The starting design is a nanobody (VHH) that sits against a largely helical patch near the N-terminus of its target, a TROVE domain-containing protein from Actinomycetota.

Target sequence, possibly a single domain: MGVGRRLAAGPLTAEVWTALIPTMGYMALLRNLRNFDRAGVSDEVAATVAARLADPEQVARSRQLPMRFLSAYRAAPSLRWAWALERALDASLANVPSLPGRTLVLVDRSGSMFYSEVSGNSDLTRADAAALFGTAIALRAENADLVQFGSTAKPVELRAGESVLPVVRDRFGDLGGTNTVGALRRFYRRHDRVVIVTDEQHSGRTLPGKAVPRDVPVYTWNLAGYEFGHTEGRFTFGGLSDAAFGMVPLLEAGEREVWPF

Starting nanobody: QVQLQESGGGLVQAGGSLRLSCAASGRISDVDFMAWFRQTPGKEREFVAAILWANDQTLYADSVKGRLTISRGNAKNTVSLQMNVLKPDDTAVYYCAAFNFDAEEDLDYWGQGTQVTVSS

Here is the predicted structure of the unmutated complex.
Amino acid sequence: MGVGRRLAAGPLTAEVWTALIPTMGYMALLRNLRNFDRAGVSDEVAATVAARLADPEQVARSRQLPMRFLSAYRAAPSLRWAWALERALDASLANVPSLPGRTLVLVDRSGSMFYSEVSGNSDLTRADAAALFGTAIALRAENADLVQFGSTAKPVELRAGESVLPVVRDRFGDLGGTNTVGALRRFYRRHDRVVIVTDEQHSGRTLPGKAVPRDVPVYTWNLAGYEFGHTEGRFTFGGLSDAAFGMVPLLEAGEREVWPF
Amino acid sequence: QVQLQESGGGLVQAGGSLRLSCAASGRISDVDFMAWFRQTPGKEREFVAAILWANDQTLYADSVKGRLTISRGNAKNTVSLQMNVLKPDDTAVYYCAAFNFDAEEDLDYWGQGTQVTVSS
């Protein structure tokens, strides 16, 4: 049909890239870091690209969310991009919706979370993605309690203005098995909603049971690929992507339910 | 959305000249630059020349500098490659390409190619 659809940018030279960079939009810059390195774009020019990637106003206008930037950070072809991608990740929190009221966030840190990728095309583990999602929600929410769980459960302390990547990297442990009900019994305290990120094979229908009042919604992201399900204020989603950040605001606004597949 | 059609290839003696044209149609205003590449059998495509759509800045591979000239043609949505002092090493299939960088994906469009043969 059309002639060519994917950019075959391998043959472009550093001179061509250097001339193009001032005219390229934010997402085009982000997508082409490997090509800039392969072509030998100078450190001086790369610094201008990095400055644009890290610019909070440009991150906000891009509407990109934290998972995009964690993926880019993990996939970065060289260290000259790392600082900018970390700053872009932090700036992307402004694009995460702020949840009103009090939110309880449970992040699964059981052994199975470390051995599987979020998707077949990602360098992210389930543990990384869950920690990022939970941390981003908690940092943006009006009031949040962030808890990691496995066989045991413990809070993750957050400070205003903290950088996300050190929290994801350093403040979460490996907690062995999986005891979601125990975590809920210990940490649920009249929150307005509960968010759970796990890879358990069971739906959220059985997890919250009596540990959370029936009129308090529970949103469970199951990273093992379950389809969406909803029963009596218990929502279950399969997979985890940046689209997940919008689901709670959408459902609580009283709009028609939107299946996330 | 951008469709490209090359013309002007053919057989020429060493030292001769040829003018290639590429007619672009569709949503040409979305294109960021157009370029010529060439390919000989068994080798990768090689950059030849580019023209940036917004400001007509031109860029050339070192191997063709001074001999080949890319420009916009007189007809709307046309680019040209004037090829002078041709050498047998310039024998290749010449491809016109257009490149678009947008918010969701980077796109490239390629013509079918036109054969240039330089006999010694």

Residues are numbered sequentially along each chain, not by an antibody scheme. All structures and binding effects here are computed, not measured.

The nanobody's Phe33 in CDR1, Leu52 and Leu59 in CDR2, and framework Phe37 and Phe47 cover a mostly nonpolar stretch around target Leu12, Val16, Ala19 and Leu20. In CDR3, Phe101 nestles against target Trp17 and its neighbours. The rest of that loop is rich in acidic residues and meets target Arg5, Arg31 and Asn32.

## Mutant 1: CDR2 and CDR3

Does the Leu52Ile, Asp102Asn, Ala103Asp mutant bind less or more avidly than the starting design?

Prediction: More avidly, and it becomes the running best.

Ile52 rests on target Ala19 and Leu20 as leucine did, and nanobody positions 102 and 103 keep their backbone hydrogen bonds to target Arg31. A negative charge moves one step along the loop, but the unchanged contacts don't explain the gain.

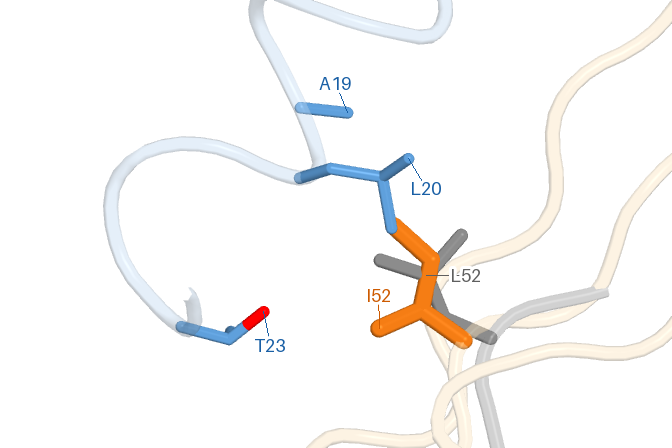
Leu52Ile beside target Ala19, Leu20 and Thr23, with the old side chain gray, the new one orange and target residues blue. In every panel, a dashed line is a polar contact in that particular model; only those that persist from model to model count as bonds in the text.

## Mutant 2: The middle of CDR3

Suppose we introduce Phe101Thr, Asn102Glu and Asp103Glu. What happens to binding?

Prediction: Binding decreases sharply.

In the running best, Phe101 lies against target Leu7, Trp17 and Met24, while the next two residues hold target Arg31. The mutant has no reliable placement. Threonine may be too small and polar for that greasy patch, though the glutamates could also be responsible.

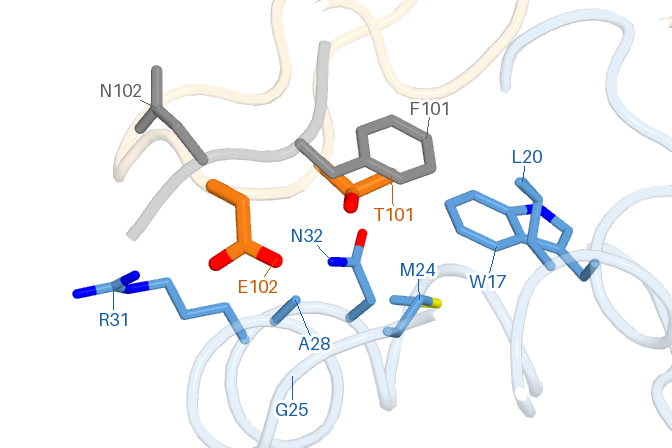
Phe101Thr and Asn102Glu near target Trp17, Leu20, Met24 and Arg31.

## Mutant 3: Two isoleucines and an amide

Do Asn100Ile, Phe101Ile and Asp106Asn reduce binding?

Prediction: No, they increase it, and all three carry forward.

Ile100, like the asparagine before it, makes no lasting contact. Ile101 keeps only target Trp17 among the phenylalanine's partners. Asn106 trades a salt bridge with target Arg31 for a hydrogen bond and still bonds to Asn32. Meanwhile, nanobody Asp103 settles against target Met27 and gains hydrogen bonds to the backbone of Met27 and Ala28. The loop may simply seat better, though no single substitution can take the credit.

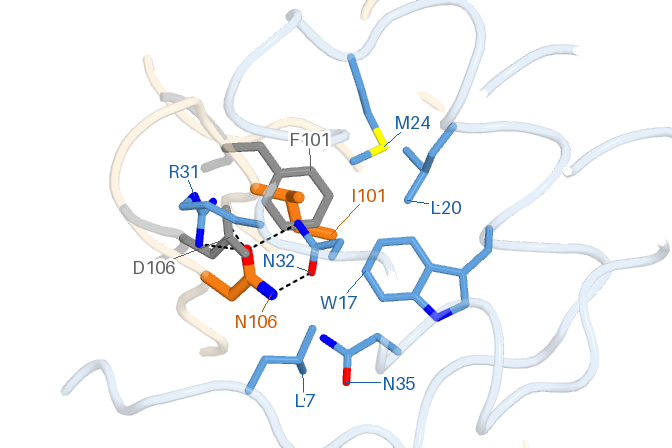
Asp106Asn and Phe101Ile with target Trp17, Leu20, Arg31 and Asn32.

## Mutant 4: Further along CDR3

Is binding weaker or stronger with Glu105Trp, Asn106Arg and Leu107Ile?

Prediction: Far weaker than the running best.

Before the change, Glu105's backbone bonds to target Arg31, Asn106 bonds to target Arg31 and Asn32, and Leu107 grazes target Arg5. No dependable structure emerges afterwards. Repulsion between the new arginine and target Arg31 is one plausible cause.

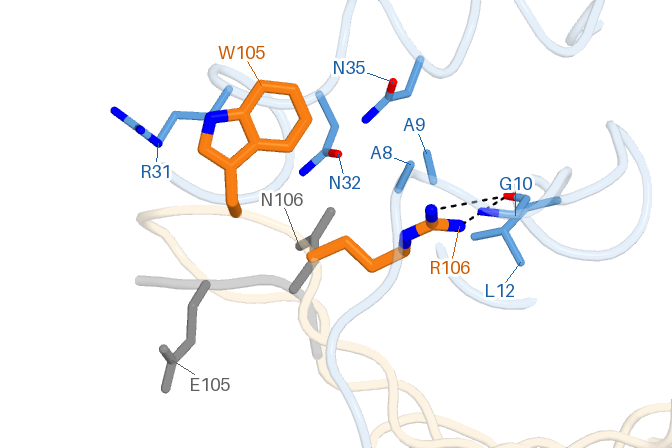
Asn106Arg and Glu105Trp near target Leu12, Arg31, Asn32 and Asn35.

## Mutant 5: Both ends of CDR3

What happens if we make Ile101Arg, Asn102Tyr and Tyr109Asn?

Prediction: Binding drops steeply.

The original residues touch target Trp17, Arg31 and the Gly2 to Gly4 stretch, respectively. Where their replacements sit is uncertain. A charge in the nonpolar site could be costly, as could removing the ring at nanobody position 109.

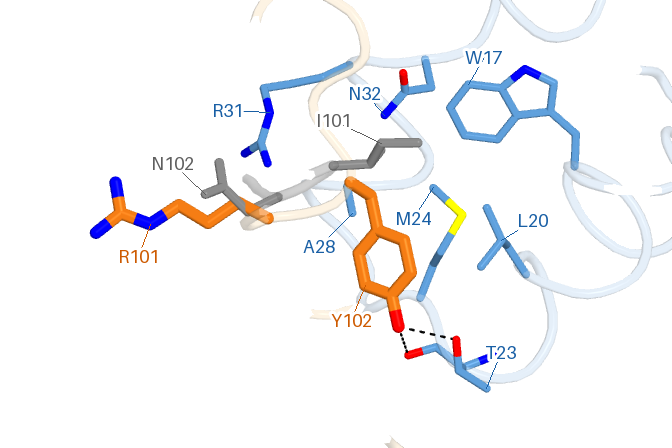
Asn102Tyr and Ile101Arg near target Trp17, Met24, Ala28 and Arg31.

## Mutant 6: Three larger side chains

Do Ala54Ile, Glu104Tyr and Asp108Glu weaken binding?

Prediction: No, binding roughly holds, and the running best stays.

Ile54 leans on target Thr23, which alanine only brushed, and Tyr104 remains peripheral. Glu108 keeps the backbone bond to target Arg5 and the contact with Leu7, but loses the Arg5 salt bridge. Nanobody Asp103 also loses its bond to target Met27. Gains and losses may cancel.

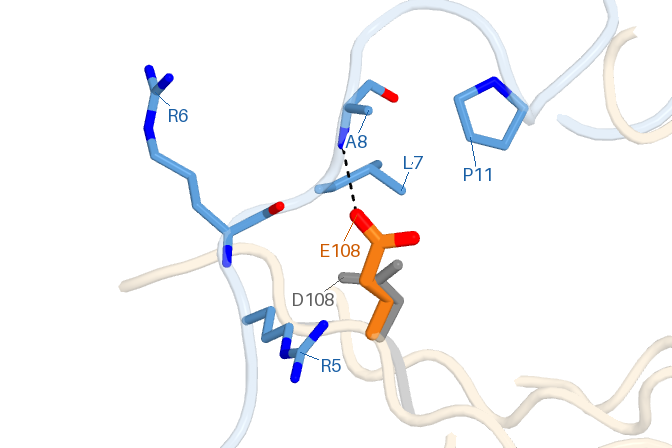
Asp108Glu beside target Arg5, Arg6 and Leu7.

## Mutant 7: Around target Arg31

Does the Asn102Ile, Asp103Met, Glu105Gln mutant bind less or more avidly?

Prediction: Much less avidly.

All three original residues bond to target Arg31 through their backbones. The mutant cannot be placed with confidence, but it removes two negative charges near that arginine, and methionine cannot reproduce Asp103's side-chain bonds to the target backbone.

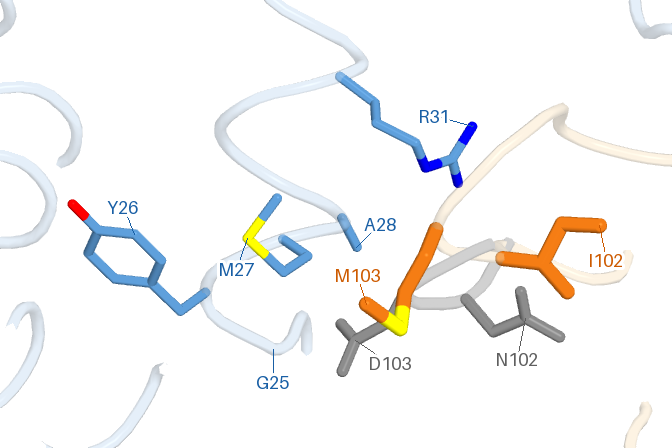
Asp103Met and Asn102Ile, overlaid on the earlier pose, near target Met27, Ala28 and Arg31.

## Mutant 8: A ring, a branch and a charge

Next come Leu59Tyr, Asn102Val and Glu105Arg. How does binding respond?

Prediction: It decreases greatly.

Nanobody Leu59 normally covers target Glu15, Val16 and Ala19, while Asn102 and Glu105 hold target Arg31. With no trustworthy new pose, we can only suspect the charge reversal near Arg31, or a branched valine straining the loop.

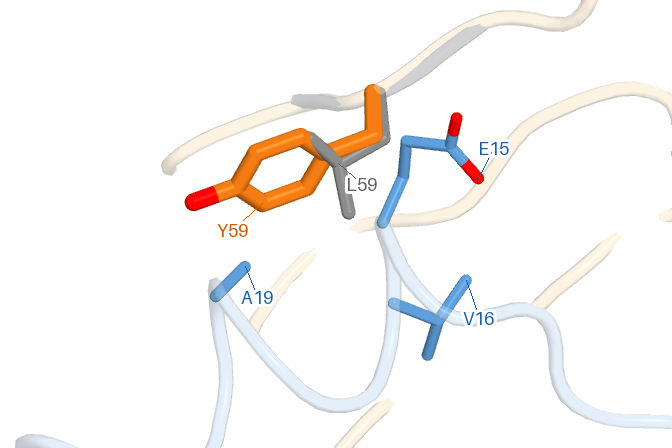
Leu59Tyr, overlaid on the earlier pose, with target Glu15, Val16 and Ala19.

## Mutant 9: One tyrosine in, one out

Do Gln57Tyr, Asn102Glu and Tyr109Thr reduce binding?

Prediction: Yes, by a wide margin.

Tyr57 makes fuller contact with target Ala19, and Glu102 preserves the backbone bond to target Arg31. However, Thr109 only skims target Val3 and Gly4, where tyrosine lay across Gly2 to Gly4, and nanobody Asp103 loses its bond to target Met27. Either loss could contribute.

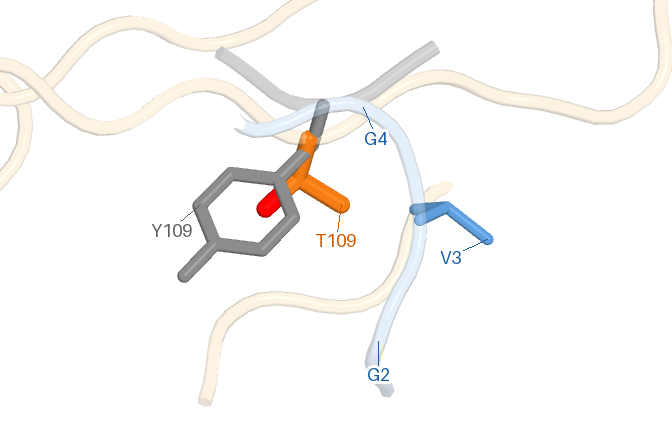
Tyr109Thr beside target Gly2, Val3 and Gly4.

## Mutant 10: Revisiting aspartate

With Gln57Ile, Asn106Asp and Leu107Ala, is binding looser or tighter?

Prediction: Far looser.

Ile57 grazes target Ala19 as glutamine did. Asp106 restores the salt bridge to target Arg31, and nanobody Asp103 adds contacts with target Gly25 and Tyr26. Ala107 loses only a glancing touch on target Arg5. These contacts don't explain the drop; perhaps Leu107 supports the loop's shape.

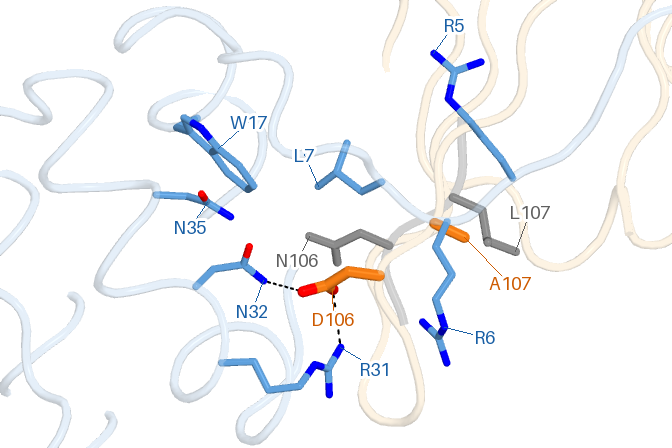
Asn106Asp and Leu107Ala near target Arg5, Leu7, Arg31 and Asn32.

## Mutant 11: One change in each CDR

What do Phe33Leu, Gln57Ile and Glu104Tyr do to binding?

Prediction: Binding increases, giving a new running best.

Leu33 keeps target Leu12 and Leu20 but gives up Val16. Ile57 and Tyr104, like their predecessors, hardly reach target Ala19 and Arg31. Elsewhere, nanobody Phe47 picks up target Thr13, and nanobody Asp108 comes off target Leu7. The smaller leucine might let the surfaces settle differently, but its effect isn't isolated.

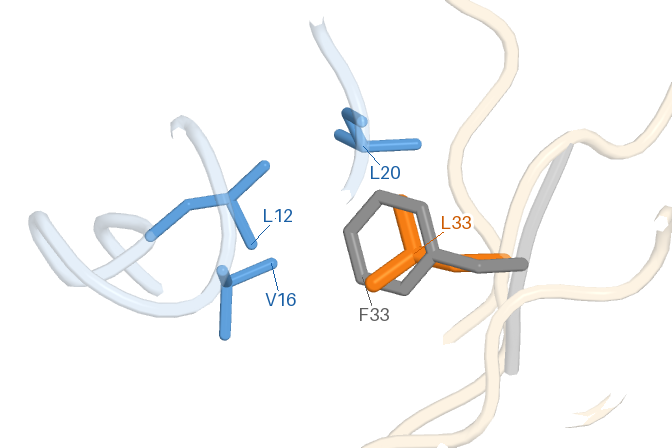
Phe33Leu with target Leu12, Val16 and Leu20.

## Mutant 12: Two isoleucines and an acid

Do Val31Ile, Ala54Ile and Asn106Asp cost any binding?

Prediction: No, it stays about level, and the substitutions are not kept.

Nanobody position 31 still makes no lasting contact, while Ile54 reaches target Thr23. Asp106 forms a salt bridge with target Arg31, keeps Asn32 and touches Leu7. Nanobody Phe99 and Asp108 gain contacts with target Leu7 and Arg5, respectively, without net benefit. Since Asp106 is tolerated here alongside Ile57, Leu107Ala becomes the likeliest culprit in mutant 10.

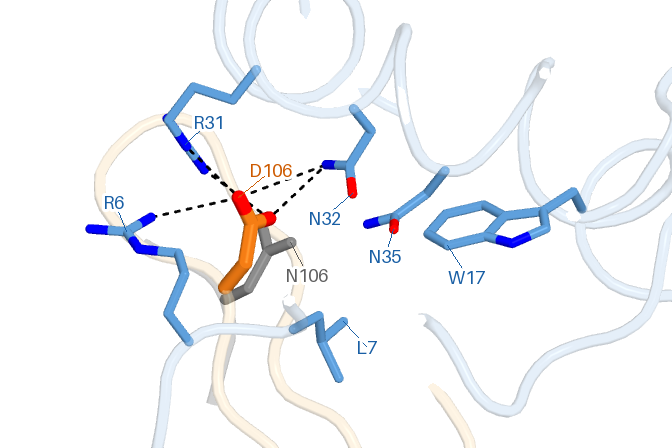
Asn106Asp near target Leu7, Arg31 and Asn32.

## Mutant 13: Revisiting phenylalanine

Does the Leu59Gln, Ile101Phe, Asn106Ala mutant bind less or more avidly?

Prediction: Far less avidly.

Gln59 retains leucine's partners, and Phe101 adds target Met24 to Trp17 and Leu20. Ala106, however, cannot make asparagine's hydrogen bonds to target Arg31 and Asn32. Nanobody Asn102 and Glu105 also release Arg31, and Asp103 loses its bond to target Ala28. Extra packing apparently cannot replace this polar network.

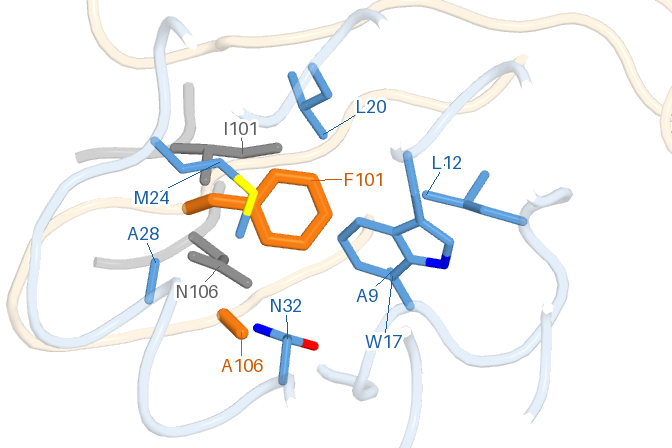
Ile101Phe and Asn106Ala with target Trp17, Leu20, Met24 and Asn32.

## Mutant 14: Three smaller side chains

Suppose we introduce Leu33Val, Tyr104His and Asn106Gly. What happens to binding?

Prediction: Binding decreases.

Val33 keeps target Leu20 but loses Leu12, and His104 stays marginal. Gly106 gives up the bonds to target Arg31 and Asn32, while nanobody Asp103 detaches from target Met27 and Ala28. New contacts from CDR3 to target Met24 and Gly25 seem not to compensate.

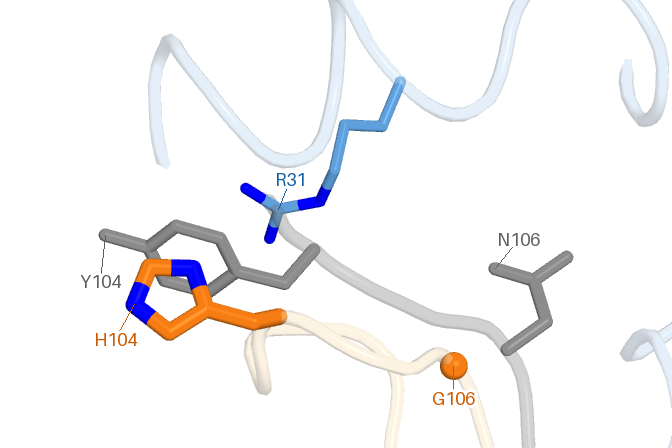
Asn106Gly and Tyr104His near target Arg31, with the earlier nanobody overlaid on the new pose.

## What this target wants

The best design overall is mutant 11, which includes the substitutions of mutants 1 and 3. Its interface is confidently modelled, and it is predicted to bind far better than the start.

Final nanobody: QVQLQESGGGLVQAGGSLRLSCAASGRISDVDLMAWFRQTPGKEREFVAAIIWANDITLYADSVKGRLTISRGNAKNTVSLQMNVLKPDDTAVYYCAAFIINDYENLDYWGQGTQVTVSS

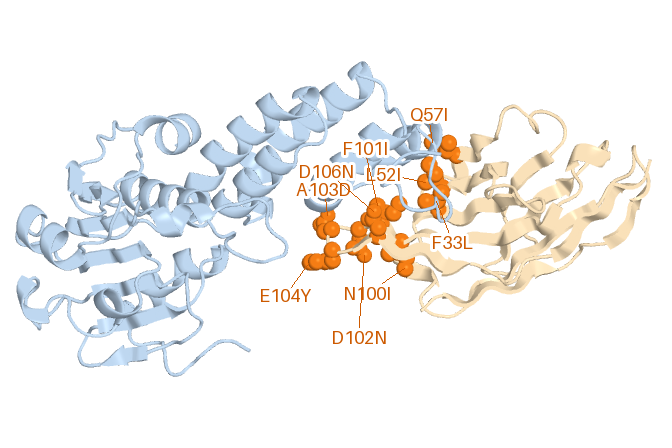
The final complex, with the target pale blue, the nanobody pale orange and side chains that differ from the start as orange spheres.

The predictions favor nonpolar cover for target Leu12, Val16, Trp17, Ala19 and Leu20, supplied by nanobody Leu33, Phe47, Ile52, Leu59, Phe99 and Ile101. Medium aliphatic side chains suffice at 33 and 101, although each arrived with other substitutions.

They also favor a polar CDR3 around target Arg31. Nanobody Asn102, Asp103 and Glu105 hold it through their backbones, and Asp103's short carboxylate suits the exposed backbone at target Met27 and Ala28, near the start of a helix. Nanobody position 106 does best with asparagine or aspartate, which can bond to both Arg31 and Asn32.

As for what to avoid, every mutant that replaces nanobody Asn102, Leu107 or Tyr109, adds arginine to CDR3, or strips the polar side chain from 106 is predicted to bind worse. None of those changes was tested alone, so treat them as cautions.